Side-chain replacements in a minibinder against a DUF1320 domain-containing protein

The target is a DUF1320 domain-containing protein from Fulvivirga.

Target sequence: MFLTQQDYQDHVQADVLNKVINADLTIRTQTELKVQSLIESYLNVRYDISRIFNKSGSARNQTVLMYMVDMVVYRVYSRVAPSQVPQHVNDKYTDALNWLKMVAAGKLEPDLPKPAGDSEGSKFNVKYGSERKRNPYY

Starting binder sequence: SEEKLKEIKEIGFAFLFLVVLMQGEKLKDEEFKNGVYEFLENLLEAKSIEEVMEALEKFKESQEKYFNEENINMAKSFYEKYKKLQ

In silico complex, binder last:
């Protein structure tokens, strides 16, 4: 899975958390799968999600990692105490969704892998630096 | 019923997950770490909803000094879900 127990906490917390999660994976597994699917639905508009989520350790995008953890925590909290979700937990979830929407709309361009394409047409694009755009005549 | 027991156990594991996540610095205290493991074992071995709630009560009584207000509110919400399954 993309997330590990250490992504939630420091080393001591990670060891204890690992025992808790391994005892019953139902809520974690179902929640992580649903959150990843939701994130993929936004990112797949402009990015290669298989190359985003096949990474591990320090190769993972830190923004995706941060927002995924925040979204999982929100959903687990909502399972236990839906009427009492703290504002800070709710705000982090809202921030993650807003980021995903902006990325899907092209308003933000995070450093994430883009699809290798059947867009052989992009081979006609000349990159004159990081700011060049596609040219239909290339 | 078996489905109700499964549901209350899942909520118990989610509660424990959040307590561990929120109180991580305190897990260096061996008393707290052992209390977490005891609650986990009691959840796994519980064969009835009543046994799950006995485990929650034991955990609260022994470890409440490590809880913050959010953990206390979550425990109340967990107890309210137990009442609905009665």
């Amino acid at each position: 899975m993309f997330l590990t127990q250490q992504d939630y906490q420091d080393h001591v917390q990670a060891d204890v958390l690992n025992k808790v999660i391994n005892a019953d994976l139902t809520i974690r597994t179902q929640t992580e799968l649903k959150v990843q699917s939701l994130i993929e639905s936004y990112l797949n508009v402009r990015y290669d999600i298989s190359r985003i989520f096949n990474k591990s350790g320090s190769a993972r995008n830190q923004t995706v990692l941060m927002y995924m953890v925040d979204m999982v925590v929100y959903r687990v909290y909502s399972r236990v105490a839906p009427s009492q979700v703290p504002q800070h937990v709710n705000d982090k979830y809202t921030d993650a969704l807003n980021w995903l929407k902006m990325v899907a709309a092209g308003k933000l361009e995070p450093d994430l892998p883009k699809p290798a394409g059947d867009s052989e047409g992009s081979k006609f694009n000349v990159k004159y630096g990081s700011e060049r755009k596609r040219n239909p005549y290339y | 019923s078996e489905e109700k027991l499964k549901e209350i156990k899942e909520i118990g594991f989610a509660f424990l997950f959040l307590v561990v996540l929120m109180q991580g610095e305190k897990l260096k205290d061996e008393e707290f770490k052992n209390g977490v493991y005891e609650f986990l074992e009691n959840l796994l071995e519980a064969k009835s909803i009543e046994e799950v709630m006995e485990a929650l009560e034991k955990f609260k009584e022994s470890q409440e000094k490590y809880f913050n207000e959010e953990n206390i509110n979550m425990a109340k919400s967990f107890y309210e879900k137990y009442k609905k399954l009665q």

All structures and binding outcomes here are computer predictions, not measurements.

Step 1. Glu10Asp, Phe17Tyr and Leu18Met, all in the binder's first helix, were together predicted to be harmful. Glu10 had formed a salt bridge with the target's Arg79, while Phe17 and Leu18 lay against a largely hydrophobic surface including target Leu17, Ile21, Val76 and Val80. The variant could not be placed reliably on the target, so its contacts offered no explanation. The starting design remained the incumbent.

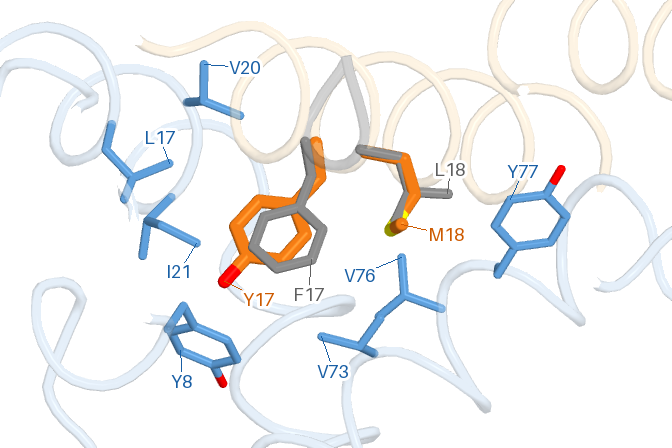
Phe17Tyr and Leu18Met near target Tyr8, Leu17, Ile21, Val76 and Tyr77, with old side chains gray, new ones orange and target residues blue. Dashes in these pictures mark polar contacts in a single prediction; the description keeps to bonds found in a majority of the models.

Step 2. Ala14Gln, in the first helix, was predicted to be helpful. Alanine had touched only the target's Ile27, whereas glutamine reached Val76 as well. Nearby, binder Ile11 gained contact with target Val80, and binder Phe17 traded target Tyr8 for Ile27. The longer side chain probably covered more hydrophobic surface while its amide could stay near water. This variant became the incumbent.

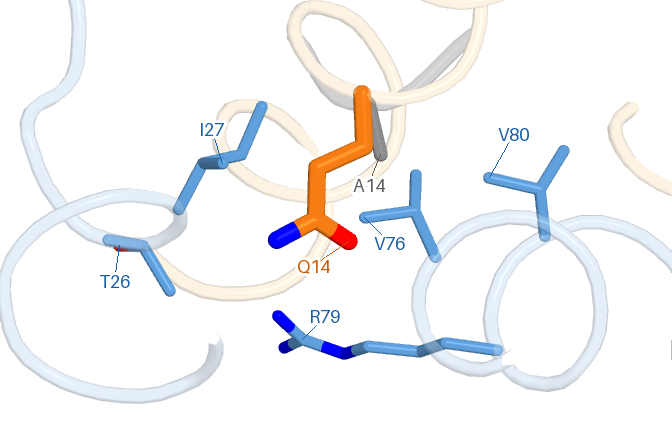
Ala14Gln with target Ile27, Val76, Arg79 and Val80.

Step 3. Phe15Leu in the first helix and Met74Gln in the fourth were predicted to be very harmful as a pair. Both original residues had rested against the target's Val80, and Met74 also met its Tyr77. No dependable binding geometry emerged. A smaller side chain and a more polar one may have covered this patch poorly, and both were discarded.

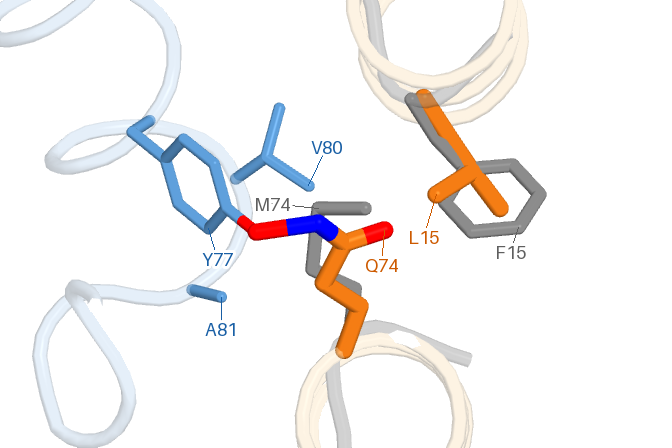
Met74Gln and Phe15Leu beside target Tyr77, Val80 and Ala81.

Step 4. The combination of Phe17Tyr, Lys33Asp and Met74Leu was predicted to be severely harmful, leaving the incumbent in place. Phe17 had contacted target Leu17, Ile21, Ile27 and Val76; Lys33, in the second helix, had touched target Val16; and Met74 had met target Tyr77 and Val80. The new complex was too uncertain to interpret. Burying a tyrosine hydroxyl among hydrocarbons could explain both this result and step 1, but Phe17Tyr was never tested alone.

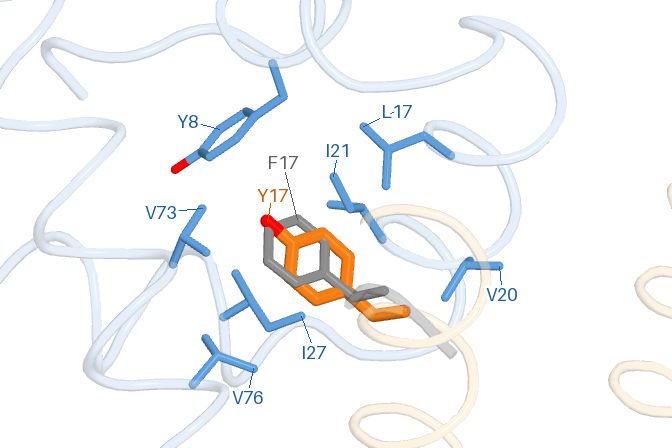
Phe17Tyr among target Tyr8, Leu17, Ile21, Ile27 and Val76.

Step 5. Gln14Glu with Asn73His was predicted to be harmful. Glu14 kept the contacts with target Ile27 and Val76 and added a salt bridge to Arg79. His73, in the fourth helix, hydrogen-bonded to target Gln84, which asparagine had only grazed. However, binder Ile11 left target Val80, and backbone hydrogen bonds from binder Val20 and Leu21 to target Gln13 disappeared. The new polar pairings apparently did not make up for these losses, and the incumbent stayed.

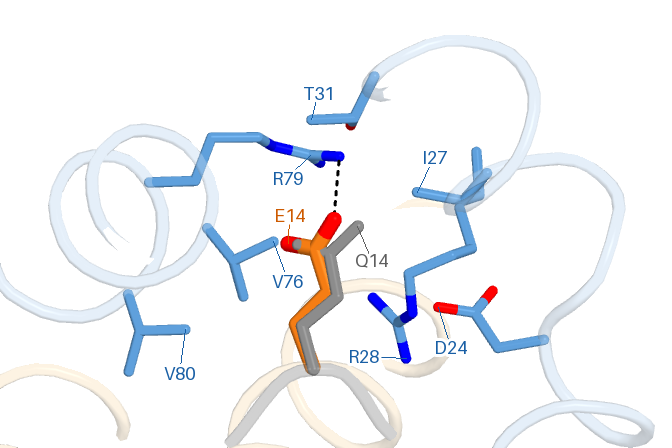
Gln14Glu near target Asp24, Ile27, Val76 and Arg79.

Step 6. Together, Gln14Ile and Glu70Asp were predicted to be strongly harmful. Ile14 added target Val80 to glutamine's contacts, but binder Leu18 lost that same valine. In the fourth helix, Glu70 had touched target Pro86 and hydrogen-bonded to His88; the shorter aspartate kept Pro86 and made a backbone hydrogen bond with target Tyr77, but lost His88. Either crowding by the branched isoleucine or the shorter reach at position 70 could have been responsible. Neither was kept.

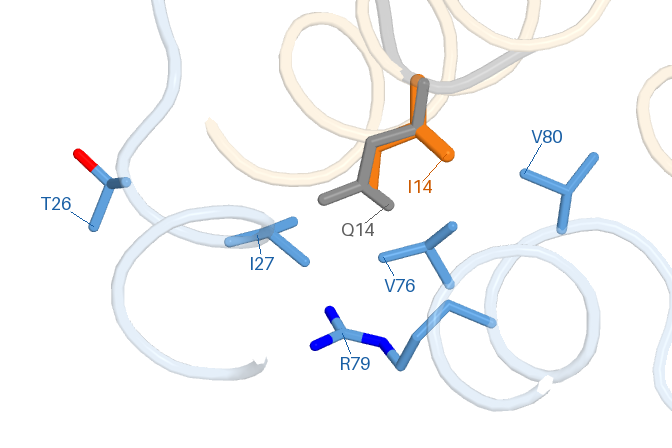
Gln14Ile with target Ile27, Val76 and Val80.

Step 7. Asn73Phe, made on its own, was predicted to be harmful and was dropped. The ring lay more fully against Gln84, in a target loop, than asparagine had. Other contacts appeared with target Tyr8 and Asp15, but the backbone hydrogen bonds to target Gln13 vanished, as with His73 in step 5. A ring here may have shifted the binder at a cost to the far side of the interface.

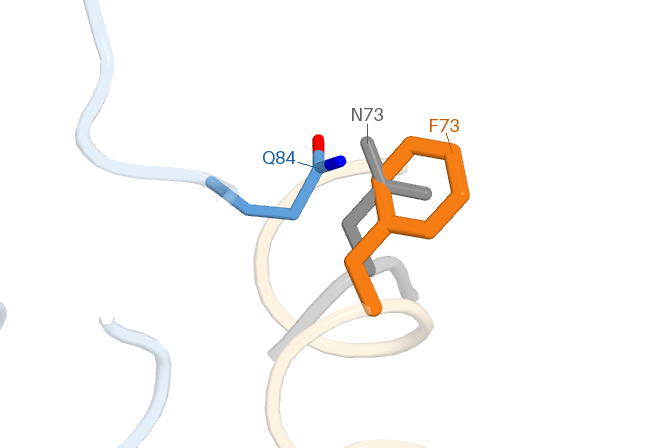
Asn73Phe next to target Gln84.

Step 8. Phe13Arg in the first helix and Leu40Gln in the second were jointly predicted to be very harmful. Phe13 had covered target Ala23 and Asp24; arginine formed a salt bridge with Asp24 but gave up Ala23. Leu40 had leaned on target Lys19 and Val20, whereas glutamine only hydrogen-bonded to the Lys19 backbone. The backbone bonds to target Gln13 were lost too. Exposed polar bonds compete with water and were probably a poor trade for nonpolar contact. The incumbent was unchanged.

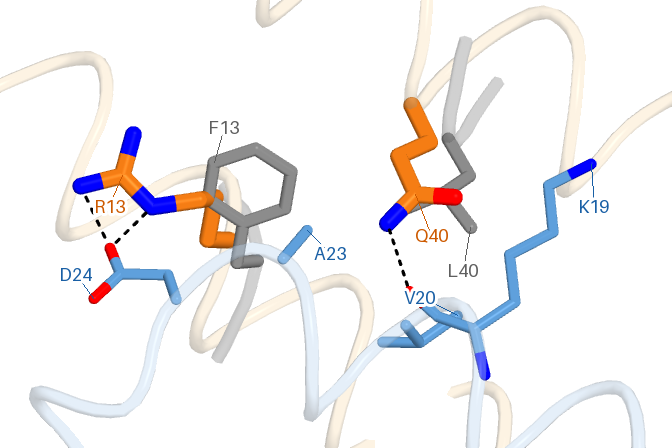
Leu40Gln and Phe13Arg alongside target Lys19, Val20, Ala23 and Asp24.

Step 9. Met22Phe, Glu64Lys and Glu70Tyr were predicted to be helpful in combination. At position 22 in the first helix, phenylalanine extended methionine's contact with target Tyr77 to Val73 and Val89. Tyr70 lay against target Pro86 and His88, though without glutamate's hydrogen bond. Position 64, in the third helix, had no lasting contact with the target before or after. Broad aromatic faces plausibly suited these surfaces, but no replacement could be credited individually. All three entered the incumbent.

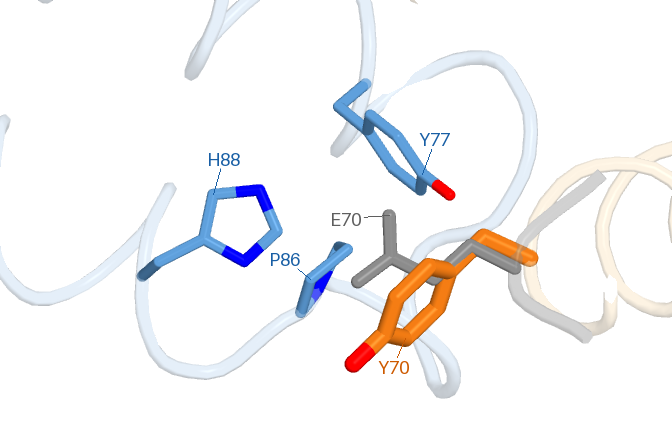
Glu70Tyr with target Tyr77, Pro86 and His88.

Step 10. Ile11Gln and Phe15Met, a turn apart on the first helix, were predicted to be highly harmful. Both original side chains had touched target Val80. Met15 still did, but Gln11 met target Arg79 instead. Binder Phe22, Leu27 and Leu40 also lost contacts. As in step 3, thinner hydrophobic cover around Val80 was a plausible cause, and the pair was set aside.

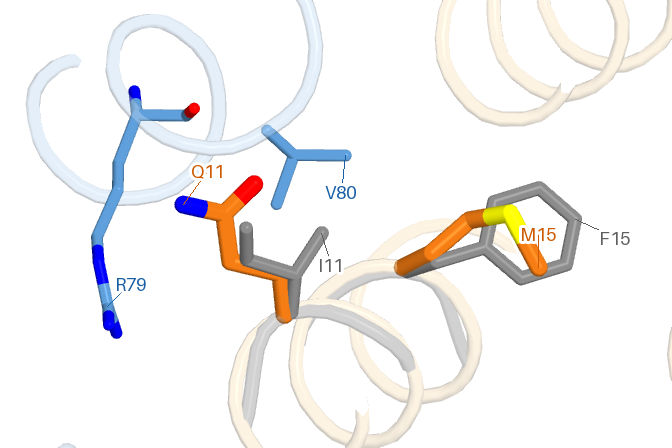
Ile11Gln and Phe15Met by target Arg79 and Val80.

Step 11. The single replacement Leu27Arg, in the first helix, was predicted to be very harmful. Leucine had sat against target Gln13 and Val16. Arginine lost both, touched target Val12 instead, and formed no salt bridge. This spot appeared to suit a compact hydrophobic side chain better than a long, charged one, and the incumbent kept Leu27.

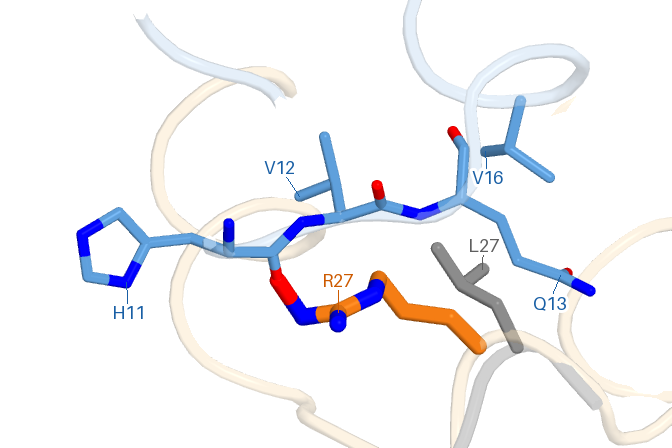
Leu27Arg near target Val12, Gln13 and Val16.

Step 12. Gln14Ser plus Leu40Ala was predicted to be severely harmful. In this incumbent, Gln14 touched target Ile27 and Val76 and hydrogen-bonded to Arg79; serine only brushed them. Ala40 no longer reached target Lys19 or Val20, and binder Phe17 lost target Ile27. Shortening both side chains probably left gaps at the interface, and neither replacement was retained.

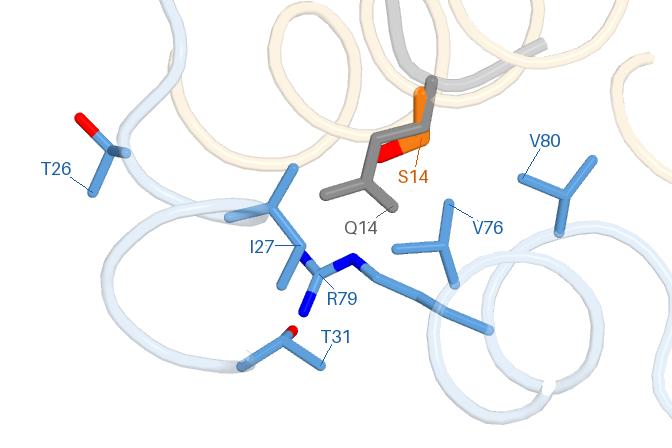
Gln14Ser with target Ile27, Val76, Arg79 and Val80.

Step 13. Val36Ala, in the second helix, combined with Asn73Phe was predicted to be strongly harmful. Local contacts changed little: position 36 still skimmed target Val16, and position 73 still met target Gln84. Farther away, binder Leu27 lost target Gln13 and Val16, and binder Tyr70 lost target His88. This fit the shift inferred in step 7, although the share due to Val36Ala was unclear. The incumbent stood.

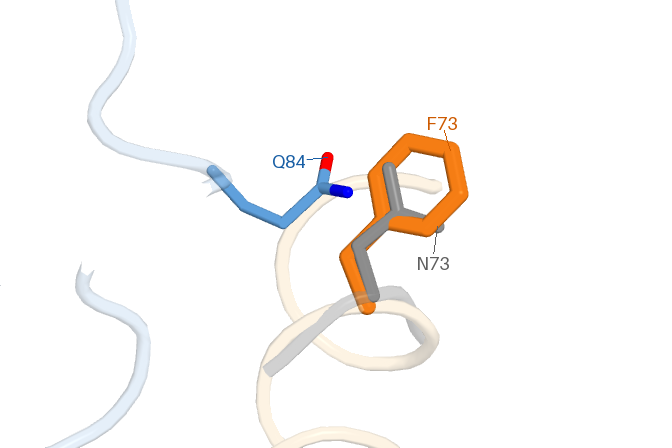
Asn73Phe beside target Gln84.

Step 14. Glu25Gln, in the first helix, was predicted to be harmless, with essentially no effect. Glutamate had made only a glancing contact with target Gln9, and glutamine made no persistent one. The charge at this peripheral position seemed to matter little, and the incumbent kept Glu25.

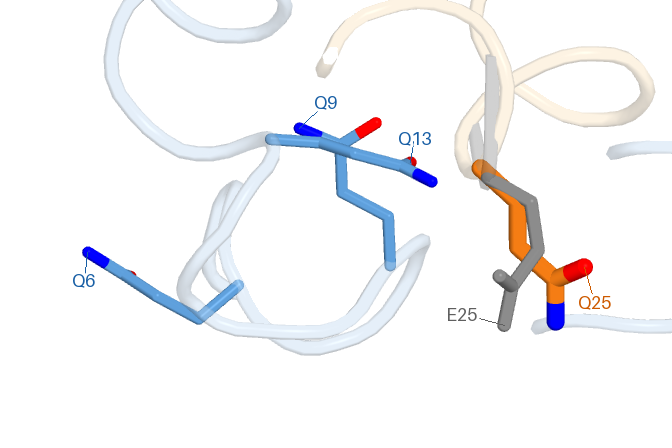
Glu25Gln near target Gln6, Gln9 and Gln13.

Step 15. Ser77Gly and Lys81Thr, both in the fourth helix, were predicted to be helpful together. Serine had rested on target Ala81, while glycine lightly touched Val80, Ala81, Ser83 and Gln84. Lys81 had hydrogen-bonded to the backbone of target Arg79, and threonine bonded to that of Val80. Binder Glu80 gained a hydrogen bond to target Ser83, and binder Lys33 a salt bridge to target Asp15, although binder Leu27 and Met74 lost some contact. Smaller side chains may have let the helix settle closer to the target loop. Both were carried forward.

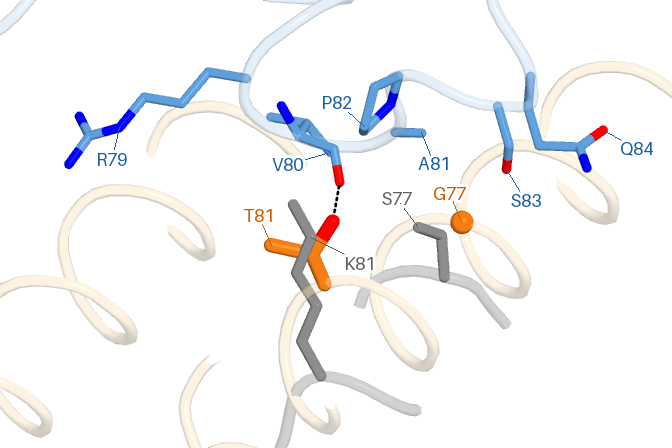
Lys81Thr and Ser77Gly along target Arg79, Val80, Ala81, Ser83 and Gln84.

Step 16. Phe17Ala was predicted to be harmful. The ring had nestled among target Tyr8, Leu17, Ile21 and Ile27, whereas alanine made only faint contact with target Leu17, Val20 and Ile27. The salt bridge from binder Lys33 to target Asp15 also disappeared. Removing the ring most likely left a hydrophobic hollow unfilled, and Phe17 stayed.

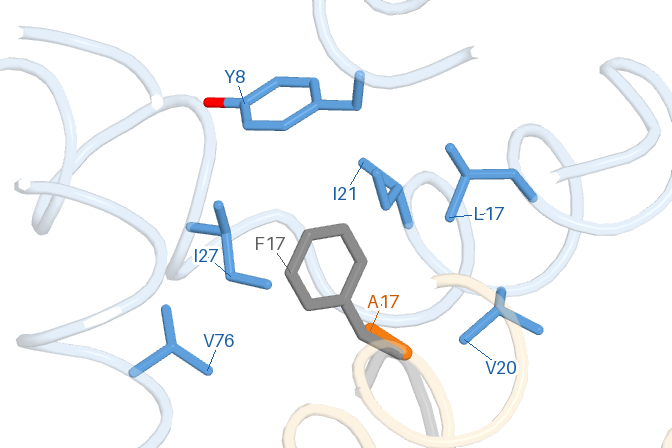
Phe17Ala among target Tyr8, Leu17, Ile21 and Ile27.

Step 17. Val36Leu with Leu40Gln was predicted to be harmful and was not adopted. Despite its size, Leu36 only skimmed target Val16. Gln40 exchanged leucine's contact with target Lys19 for a hydrogen bond to its backbone, and touched target Ala23. Binder Phe17 lost target Ile21, and binder Leu21 lost target Val73. Loosened central packing may have outweighed the new contacts.

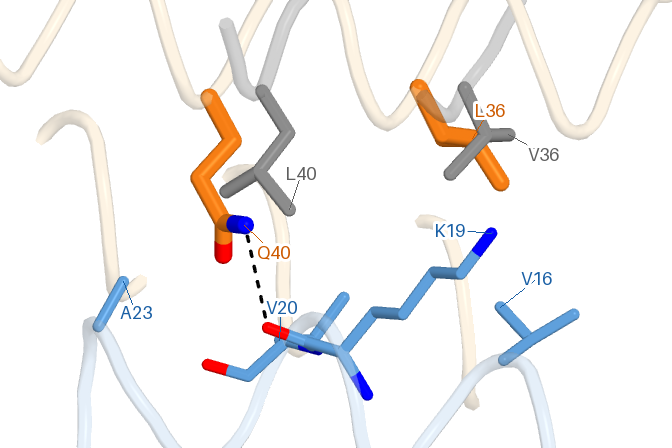
Leu40Gln and Val36Leu near target Val16, Lys19, Val20 and Ala23.

The best design overall was the incumbent from step 15, carrying Ala14Gln, Met22Phe, Glu64Lys, Glu70Tyr, Ser77Gly and Lys81Thr. It was predicted to bind far better than the starting design, with a confidently modelled interface.

Final binder sequence: SEEKLKEIKEIGFQFLFLVVLFQGEKLKDEEFKNGVYEFLENLLEAKSIEEVMEALEKFKESQKKYFNEYNINMAKGFYETYKKLQ

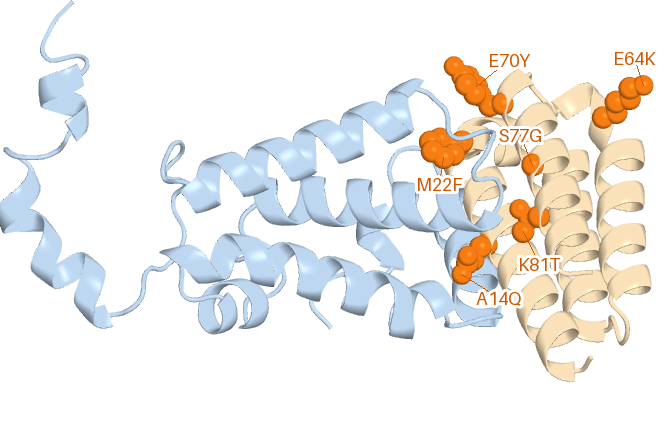
The final complex, with the target pale blue, the binder pale orange and side chains that differ from the start as orange spheres.

For this target, the predictions favor a hydrophobic first helix. Binder Phe17 fills the hollow by target Leu17 and Ile21; binder Ile11, Phe15 and Leu18 cover target Val80; binder Leu21 and Phe22 meet target Val73; and binder Leu27 rests on target Val16. At binder position 14 they favor glutamine, long and uncharged, over target Ile27 and Val76. Single replacements support the choices at 14, 17 and 27, along with asparagine over phenylalanine at 73.

With less certainty, since these positions changed only in groups, the predictions favor binder Phe13 and Leu40 along the target's Lys19 to Asp24 stretch, Met74 against its Tyr77, an aromatic residue at 70 against its Pro86 and His88, and small residues at 77 and 81 beside its loop. They disfavor shrinking the hydrophobic side chains, placing arginine at 27, and trading nonpolar contact for an extra salt bridge or hydrogen bond.